# Mutating a minibinder against a bacterial RNase H domain

Target, a bacterial RNase H type-1 domain-containing protein: MNSIVTLNIYTDGGSRGNPGDAAYGFYIETEEKRQVAKKGERLGTTTNNVAEYTGIYESLKWVSENLSLFPNLTKVNVFMDSLLAASQLKGIYKIKNAKLREIFFEIKSLEKKIKVPITYLHIPREQNRIADRLVNIALDGKY

Starting minibinder, 63 residues: MEEEIERIFEKFGLTEEEKREARDILEEAIEYTDKEFEEFMRLLGNPRLGLAIKEAREYVRSQ

Modelled complex:
Amino acid sequence: MNSIVTLNIYTDGGSRGNPGDAAYGFYIETEEKRQVAKKGERLGTTTNNVAEYTGIYESLKWVSENLSLFPNLTKVNVFMDSLLAASQLKGIYKIKNAKLREIFFEIKSLEKKIKVPITYLHIPREQNRIADRLVNIALDGKY
Amino acid sequence: MEEEIERIFEKFGLTEEEKREARDILEEAIEYTDKEFEEFMRLLGNPRLGLAIKEAREYVRSQ
């Protein structure tokens, strides 16, 4: 069995209205495209940006809680269709919003627990369709 | 306010995907200094999107 050395995480979050009924979704796969995990969950009323950040947080929380499944892990890539979130998580731009900053610090705490390099990458929305679908399923009440 | 922001985005011909991104950026960018905002706009690489956000930001901050 090939050992898993890279996890590729696709995250999304969204609201219907801003603020509005919100949810997040994440999908985790190996470099060979084998599914590792997926989740979508409603958040109640919040903003689109908070939902985006929550999805990133929840995906890394899942990895931190399941590290024993990946003893040879060397890298985690986190893909999102939010340019703002990707830029802020890379450290290129400051986070002014207090709620987003709270989630950001929780994400940085999880990075320390995971201990392998984590890269945050912006991708076009059409390359994030699975995560987007998980958000919509959660909002529609089917998940 | 929302009606005027939509009018501004339509003025610049933003797609629905671009409007969503613009609204997310605008939410944070209202709180940026003008210097921080200009630096962020340079990295966007989409002048039409950047101009739409700039006009919307100026509108919101004037209210």
């Amino acid at each position: 069995m090939n050992s898993i050395v890279t996890l590729n995480i696709y995250t999304d979050g969204g609201s219907r209205g801003n603020p509005g009924d919100a949810a997040y979704g994440f999908y985790i796969e190996t470099e060979e495209k084998r599914q590792v995990a997926k989740k979508g969950e409603r958040l109640g009323t919040t903003t689109n940006n908070v939902a985006e950040y929550t999805g990133i947080y929840e995906s890394l929380k899942w990895v931190s809680e399941n590290l024993s499944l990946f003893p040879n892990l060397t890298k985690v890539n986190v893909f999102m269709d939010s340019l703002l979130a990707a830029s802020q998580l890379k450290g290129i731009y400051k986070i002014k919003n207090a709620k987003l900053r709270e989630i950001f610090f929780e994400i940085k705490s999880l990075e320390k627990k995971i201990k392998v390099p984590i890269t945050y990458l912006h991708i076009p929305r059409e390359q994030n369709r699975i995560a987007d679908r998980l958000v919509n399923i959660a909002l529609d009440g089917k998940y | 306010m929302e009606e005027e922001i939509e009018r501004i985005f339509e003025k610049f011909g933003l797609t629905e995907e671009e409007k969503r991104e613009a609204r997310d950026i605008l939410e944070e960018a209202i709180e940026y200094t003008d210097k921080e905002f200009e630096e962020f706009m340079r990295l966007l690489g989409n002048p039409r999107l950047g101009l739409a956000i700039k006009e919307a930001r100026e509108y919101v901050r004037s209210q």

The site on the target has a polar stretch at Thr47, Asn48 and Asn49, a hydrophobic patch at Leu83 and Leu84, and a loop from Ile92 to Asn97 that carries Tyr93, Lys94 and Lys96. The binder meets it mainly with its second and third helices.

All structures and binding effects described here are computed predictions, not measurements. Each mutant changes one binder residue and is compared with the working design, the best sequence up to that point.

## Glu17 to Arg

Q: What is the predicted binding consequence of Glu17 to Arg?

A: None. Glu17, in helix 2, rests against target Arg125 and near the like charge of target Glu126. Arginine also touches Arg125, so it probably trades one repulsion for another. The working design keeps Glu17.

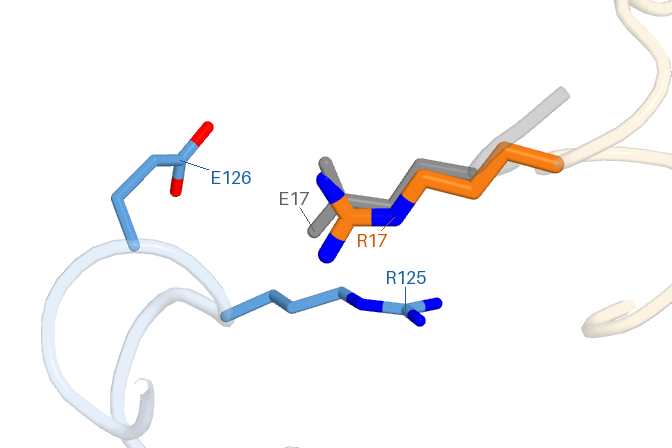
Glu17 to Arg, with the old side chain gray, the new one orange, and target Arg125 and Glu126 blue. Throughout, dashed lines are the polar contacts of just the one model drawn; the discussion ignores those that don't recur across predictions.

## Glu27 to Asp

Q: How does Glu27 to Asp affect the binder's predicted affinity?

A: It has no discernible effect. Glu27, in helix 2, lies against target Thr47 and hydrogen-bonds to target Asn49. The shorter aspartate bonds to target Asn18 instead. Keeping the carboxylate and finding another partner appears to be an even exchange, and Glu27 stays.

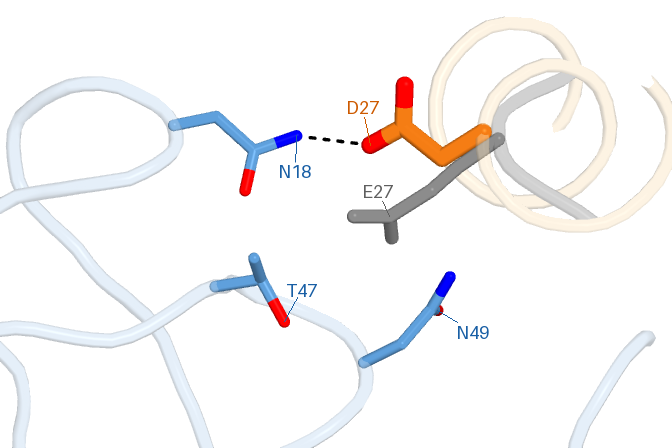
Glu27 to Asp, beside target Asn18, Thr47 and Asn49.

## Glu27 to Lys

Q: Does Glu27 to Lys reduce predicted binding?

A: Yes, it reduces it. Glutamate meets target Thr47 and Asn49, whereas the lysine mutant cannot be placed reliably on the target. Lysine reverses the charge and cannot accept a hydrogen bond, either of which may matter. The mutation is dropped.

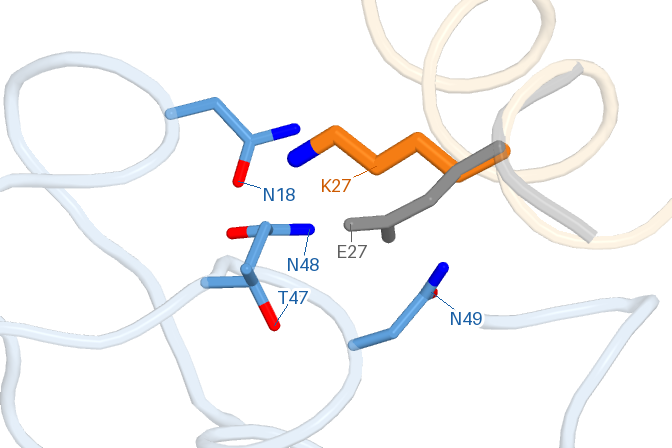
Glu27 to Lys, laid onto the earlier design's pose, with target Asn18, Thr47, Asn48 and Asn49.

## Asp24 to Ser

Q: Quick question: does Asp24 to Ser make the binder bind better?

A: No, predicted binding stays about the same. Asp24, in helix 2, nestles against target Asn48 and Asn49, bonding to the first through its side chain and the second through its backbone. Serine keeps the backbone bond and turns its hydroxyl to Asn49, which may compensate. Binder Leu44 also loses touch with target Leu83. Asp24 is retained.

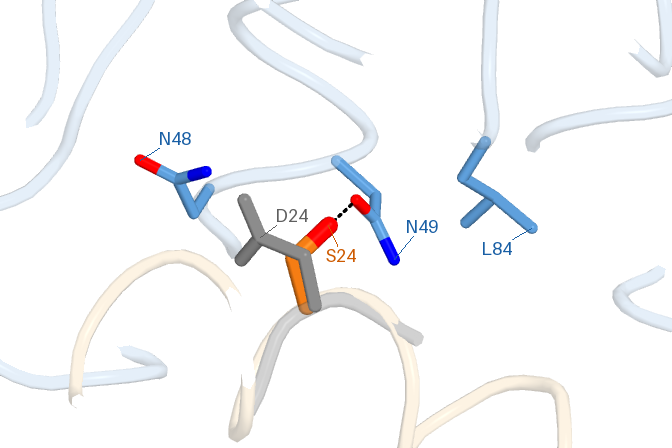
Asp24 to Ser, with target Asn48, Asn49 and Leu84.

## Glu21 to Phe

Q: What verdict describes the predicted effect of Glu21 to Phe on binding?

A: Decline. Glu21, in helix 2, hydrogen-bonds to the backbone of target Leu83. A ring might seem suited to the leucine patch, but it cannot make that bond, a plausible reason for the loss. The mutant's placement is uncertain, and Glu21 stays.

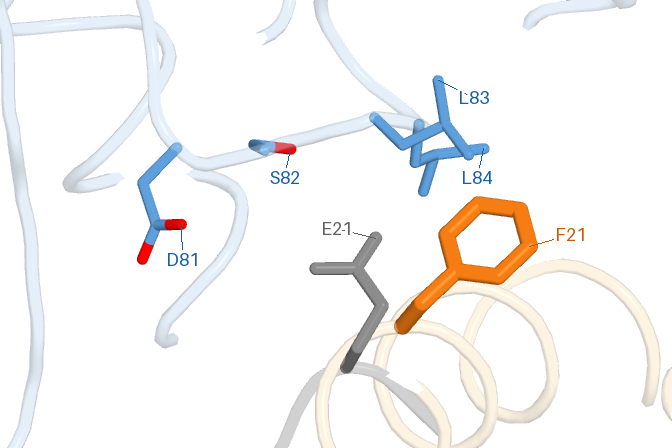
Glu21 to Phe, near target Asp81, Ser82, Leu83 and Leu84.

## Glu36 to Val

Q: What does Glu36 to Val do to affinity for the target?

A: Predicted affinity decreases. From helix 3, Glu36 forms salt bridges with target Lys94 and Lys96. Valine is short and uncharged, and the mutant has no dependable bound arrangement. Leaving the lysines without this acidic partner is the likely cost, and Glu36 remains.

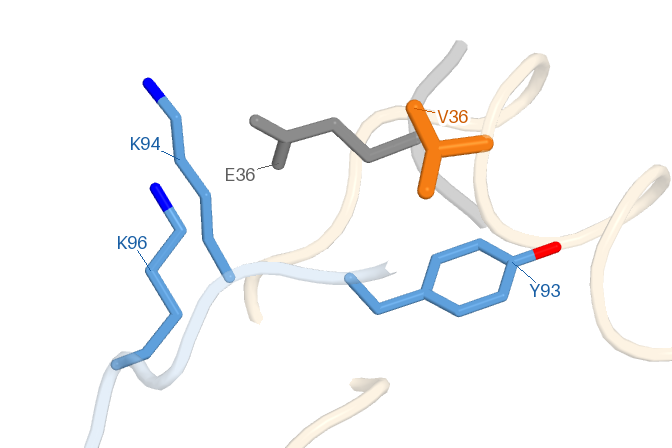
Glu36 to Val, with target Tyr93, Lys94 and Lys96.

## Leu43 to Phe

Q: Does Leu43 to Phe weaken binding to the target?

A: No, predicted binding holds. Leu43, in helix 3, leans on target Tyr93, while the larger phenylalanine meets target Ser87 and Ile92. The added bulk seems to relocate the packing without improving it. The mutation is not carried forward.

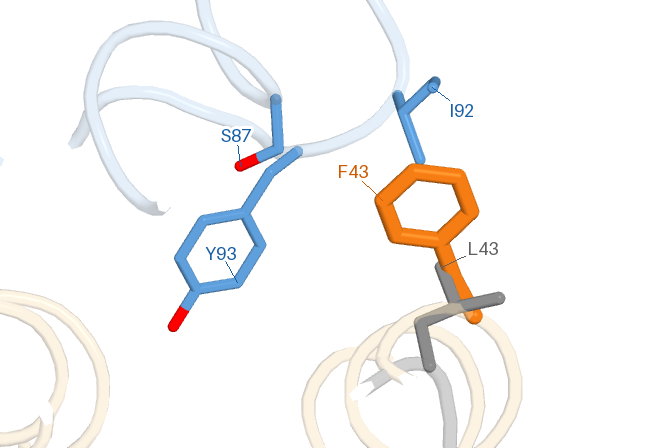
Leu43 to Phe, beside target Ser87, Ile92 and Tyr93.

## Glu31 to Leu

Q: Does Glu31 to Leu make the binder bind better?

A: Yes, predicted binding goes up. Glu31, in helix 2, lies against target Lys96 without forming a salt bridge. Leucine keeps that contact and adds target Asn97. Much of a lysine side chain is hydrocarbon, so a nonpolar neighbour may suit it while costing less to remove from water. Leu31 joins the working design.

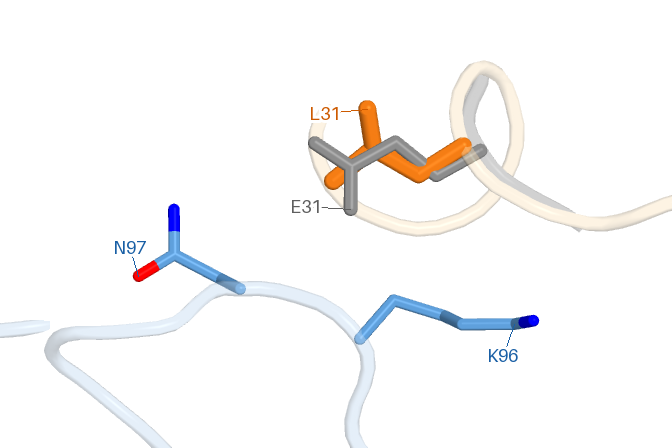
Glu31 to Leu, with target Lys96 and Asn97.

## Glu27 to Ser

Q: What is the predicted binding consequence of Glu27 to Ser?

A: Decline. In the working design, Glu27 hydrogen-bonds to target Asn49. Serine does too, so the contacts do not explain the result. Since aspartate is tolerated in the starting design, the missing negative charge is a candidate. Glu27 stays.

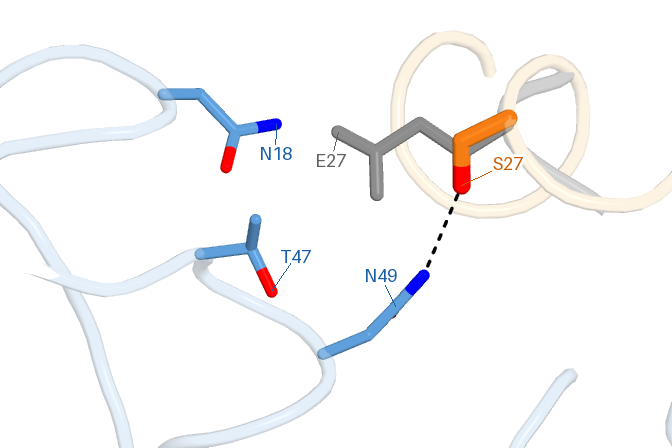
Glu27 to Ser, near target Asn18, Thr47 and Asn49.

## Glu27 to Thr

Q: How does Glu27 to Thr affect affinity?

A: Computed affinity decreases. Threonine preserves glutamate's hydrogen bond to target Asn49, again leaving no lost contact to blame. Together with serine, it suggests that a neutral hydroxyl cannot stand in for the carboxylate. The mutant is set aside.

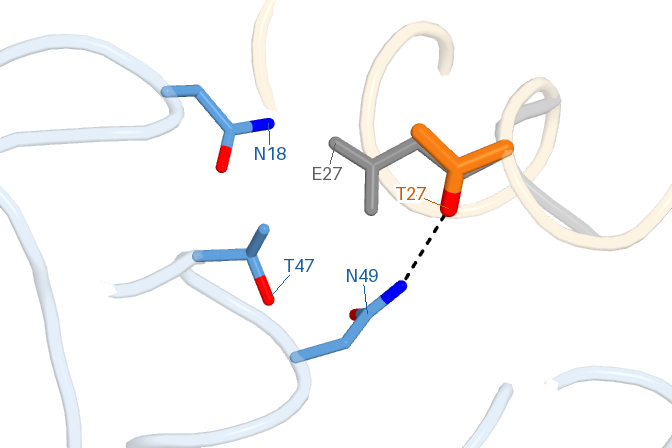
Glu27 to Thr, with target Asn18, Thr47 and Asn49.

## Glu27 to His

Q: Does Glu27 to His reduce binding to the target?

A: Yes, it reduces predicted binding sharply. Glutamate bonds to target Asn49, but the histidine complex is too uncertain for its contacts to be read. A bulky, mostly neutral ring is presumably a poor substitute for an acid, even though it can hydrogen-bond. Glu27 is retained.

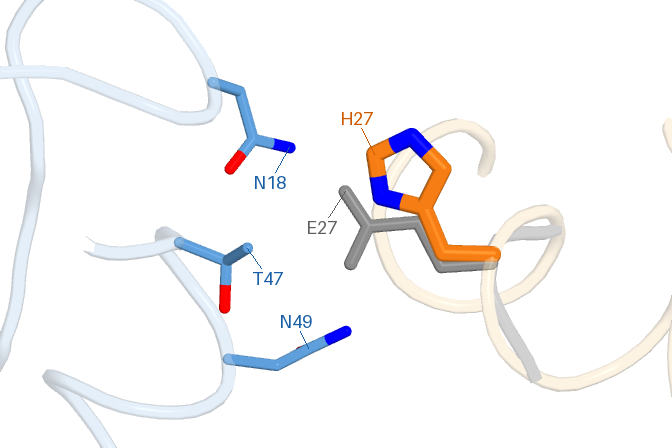
Glu27 to His, laid onto the earlier design's pose, with target Asn18, Thr47 and Asn49.

## Glu28 to Met

Q: Quick question: does Glu28 to Met improve binding?

A: No, the mutant is predicted to bind far worse. Glu28, in helix 2, sits among target Leu84, Lys96 and Leu100, hydrogen-bonding to target Gln88 and the backbone of Lys96 and Asn97. Methionine has similar reach but is a poor acceptor, and no convincing complex emerges. The hydrogen bonds probably anchor the helix to the target loop. Glu28 stays.

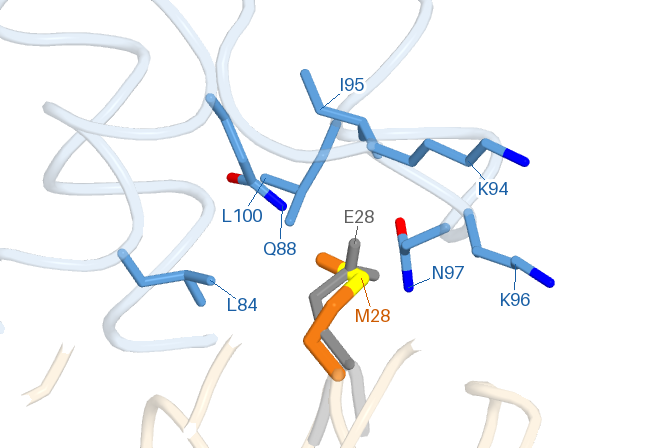
Glu28 to Met, among target Leu84, Gln88, Lys96, Asn97 and Leu100.

## Leu43 to Gln

Q: What verdict sums up the predicted effect of Leu43 to Gln on binding?

A: Improvement. In the working design, Leu43 now rests on target Ile92, and glutamine does the same. The differences lie elsewhere: binder Arg20 gains a salt bridge with target Asp81, and binder Ile25 meets target Leu84. Meanwhile, binder Tyr32 and Leu44 lose their contacts with target Tyr93 and Leu83, respectively.

The local contact does not explain the gain, though the polar side chain may let the binder settle a little differently. Gln43 is carried forward with Leu31.

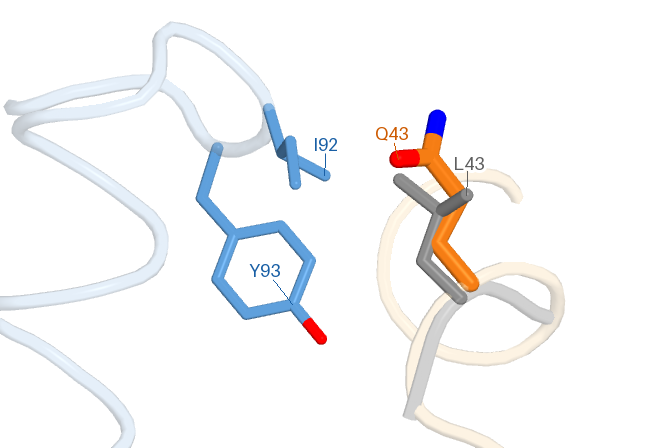
Leu43 to Gln, beside target Ile92 and Tyr93.

## Ile25 to Met

Q: What is the effect of Ile25 to Met on affinity?

A: Predicted affinity increases greatly. From helix 2, Ile25 touches target Leu84, while the longer, unbranched methionine reaches both Leu83 and Leu84. Elsewhere, binder Glu21 gains a hydrogen bond to the backbone of target Leu84, binder Glu36 presses against target Lys96, and binder Gln43 reaches target Tyr93. Binder Glu28 gives up its packing against Lys96.

Fuller coverage of the hydrophobic patch seems to seat both helices better. Met25 enters the working design.

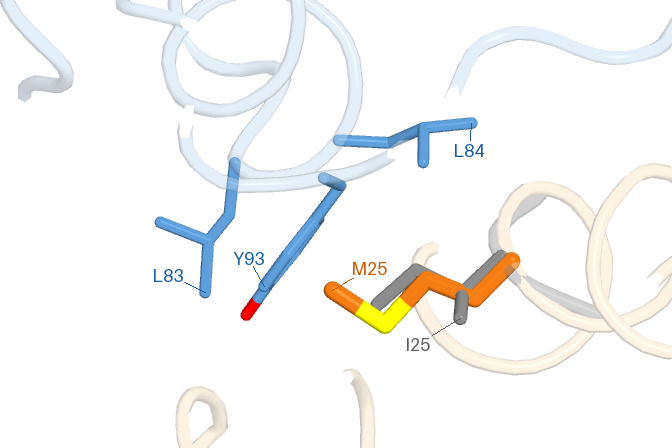
Ile25 to Met, with target Leu83, Leu84 and Tyr93.

## Glu27 to Lys, with Met25, Leu31 and Gln43

Q: Does Glu27 to Lys reduce binding in this working design?

A: Yes, predicted binding falls steeply. Glu27 now hydrogen-bonds to both target Asn18 and Asn49, and lysine again leaves the binder without a trustworthy position. The gains elsewhere apparently cannot offset a charge reversal here. The mutation is dropped.

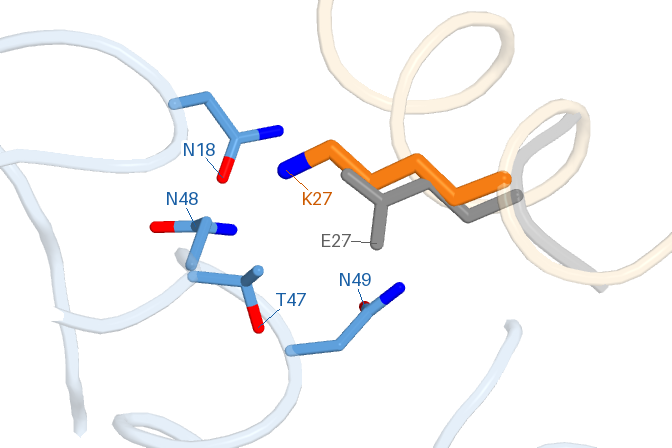
Glu27 to Lys, overlaid on the working design's pose, with target Asn18, Thr47, Asn48 and Asn49.

## Glu27 to Tyr

Q: Does Glu27 to Tyr help the binder bind?

A: No, it is predicted to bind worse. Tyrosine only grazes target Asn18, replacing glutamate's hydrogen bonds to Asn18 and Asn49, and binder Glu28 loses contact with target Ile95. A large neutral ring seems ill suited to this polar spot. Glu27 remains.

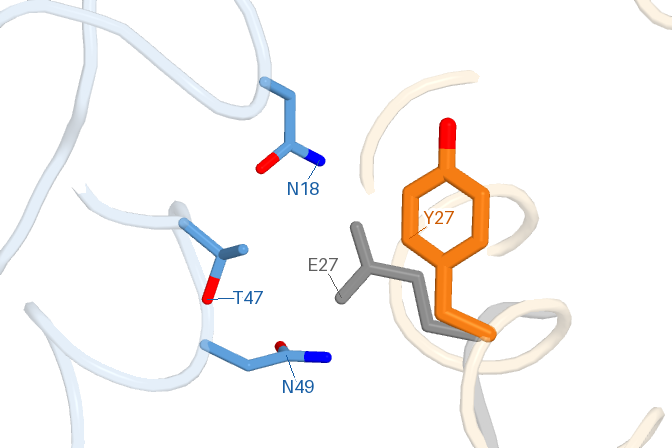
Glu27 to Tyr, near target Asn18, Thr47 and Asn49.

## Met25 to Arg

Q: What is the predicted binding consequence of Met25 to Arg?

A: Decline. The drop is large. Methionine covers target Leu83 and Leu84, whereas the arginine mutant has no well-defined place on the target. Arginine is also long and flexible, but burying its charge against leucines is probably costly. Met25 stays.

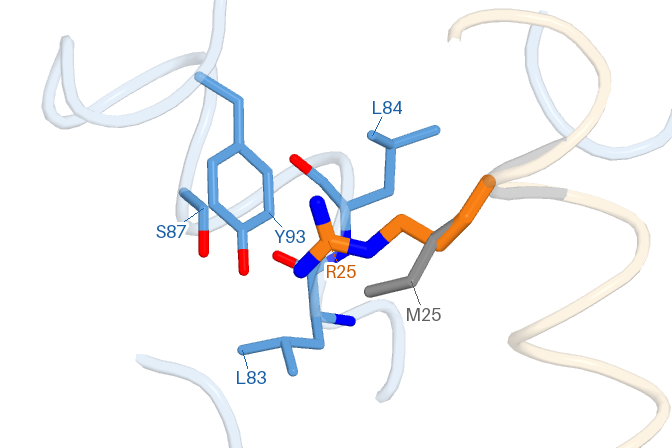
Met25 to Arg, laid onto the earlier design's pose, with target Leu83, Leu84, Ser87 and Tyr93.

## Glu28 to Leu

Q: How does Glu28 to Leu change affinity for the target?

A: Modelled affinity decreases greatly. Glu28 now lies against target Leu84 and Ile95, still bonding to target Gln88 and the backbone of Lys96 and Asn97. Leucine's side chain can make none of these bonds, and the mutant's docking is unreliable. As with methionine, hydrophobic bulk appears unable to replace the polar network. Glu28 is retained.

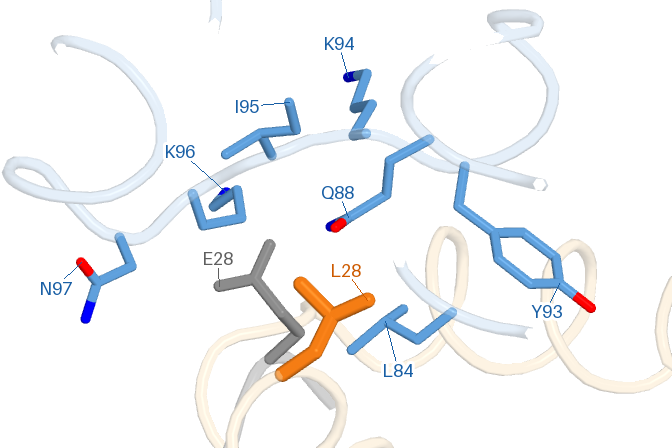
Glu28 to Leu, among target Leu84, Gln88, Ile95, Lys96 and Asn97.

## Glu17 to Ala

Q: Does Glu17 to Ala reduce binding to the target?

A: No, predicted binding holds. Glu17 sits near the like charge of target Glu126, and alanine makes no persistent contact with the target. With arginine also neutral in effect, this position seems to contribute little. The working design is unchanged.

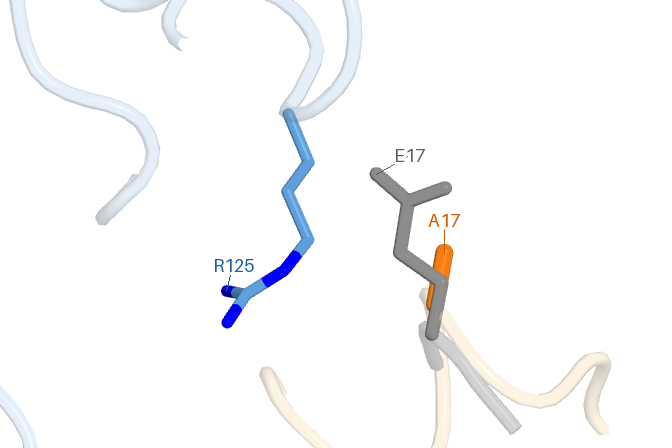
Glu17 to Ala, beside target Arg125.

## What this target wants from a binder

The best design combines Ile25 to Met, Glu31 to Leu and Leu43 to Gln. It is predicted to bind far better than the starting design, and its interface is modelled with confidence.

Final sequence: MEEEIERIFEKFGLTEEEKREARDMLEEAILYTDKEFEEFMRQLGNPRLGLAIKEAREYVRSQ

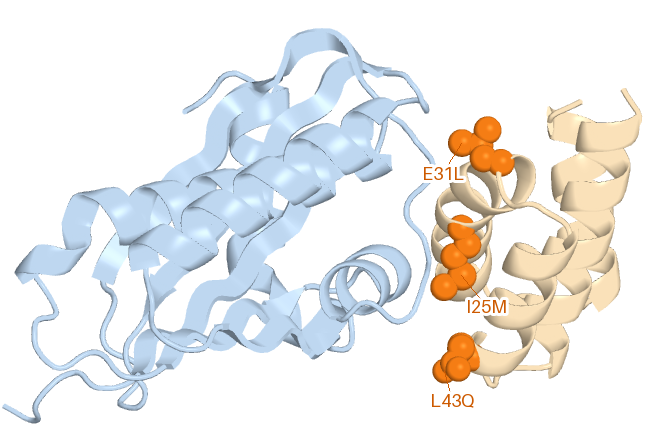
The whole final complex, with the target pale blue, the binder pale orange, and binder Met25, Leu31 and Gln43 as orange spheres.

The predictions favor a second helix that combines nonpolar packing with well-placed acids. Binder position 25 does best with a long, flexible hydrophobic side chain, methionine, across target Leu83 and Leu84. Position 31 prefers leucine to glutamate against target Lys96 and Asn97.

Among the binder's acids, Glu28 holds target Gln88 and the loop backbone, Glu21 holds the backbone of the leucine patch, and Glu36, from helix 3, pairs with target Lys94 and Lys96. Binder position 27 favors a carboxylate facing target Asn18 and Asn49, with aspartate the only tolerated replacement among those tried.

Glutamine is favored at binder position 43, beside target Ile92 and Tyr93, though the reason is less clear. Position 17 is permissive, and position 24 accepts serine in the starting design. The predictions argue against hydrophobic replacements at binder positions 21, 28 and 36, neutral or positive residues at 27, and a positive charge at 25.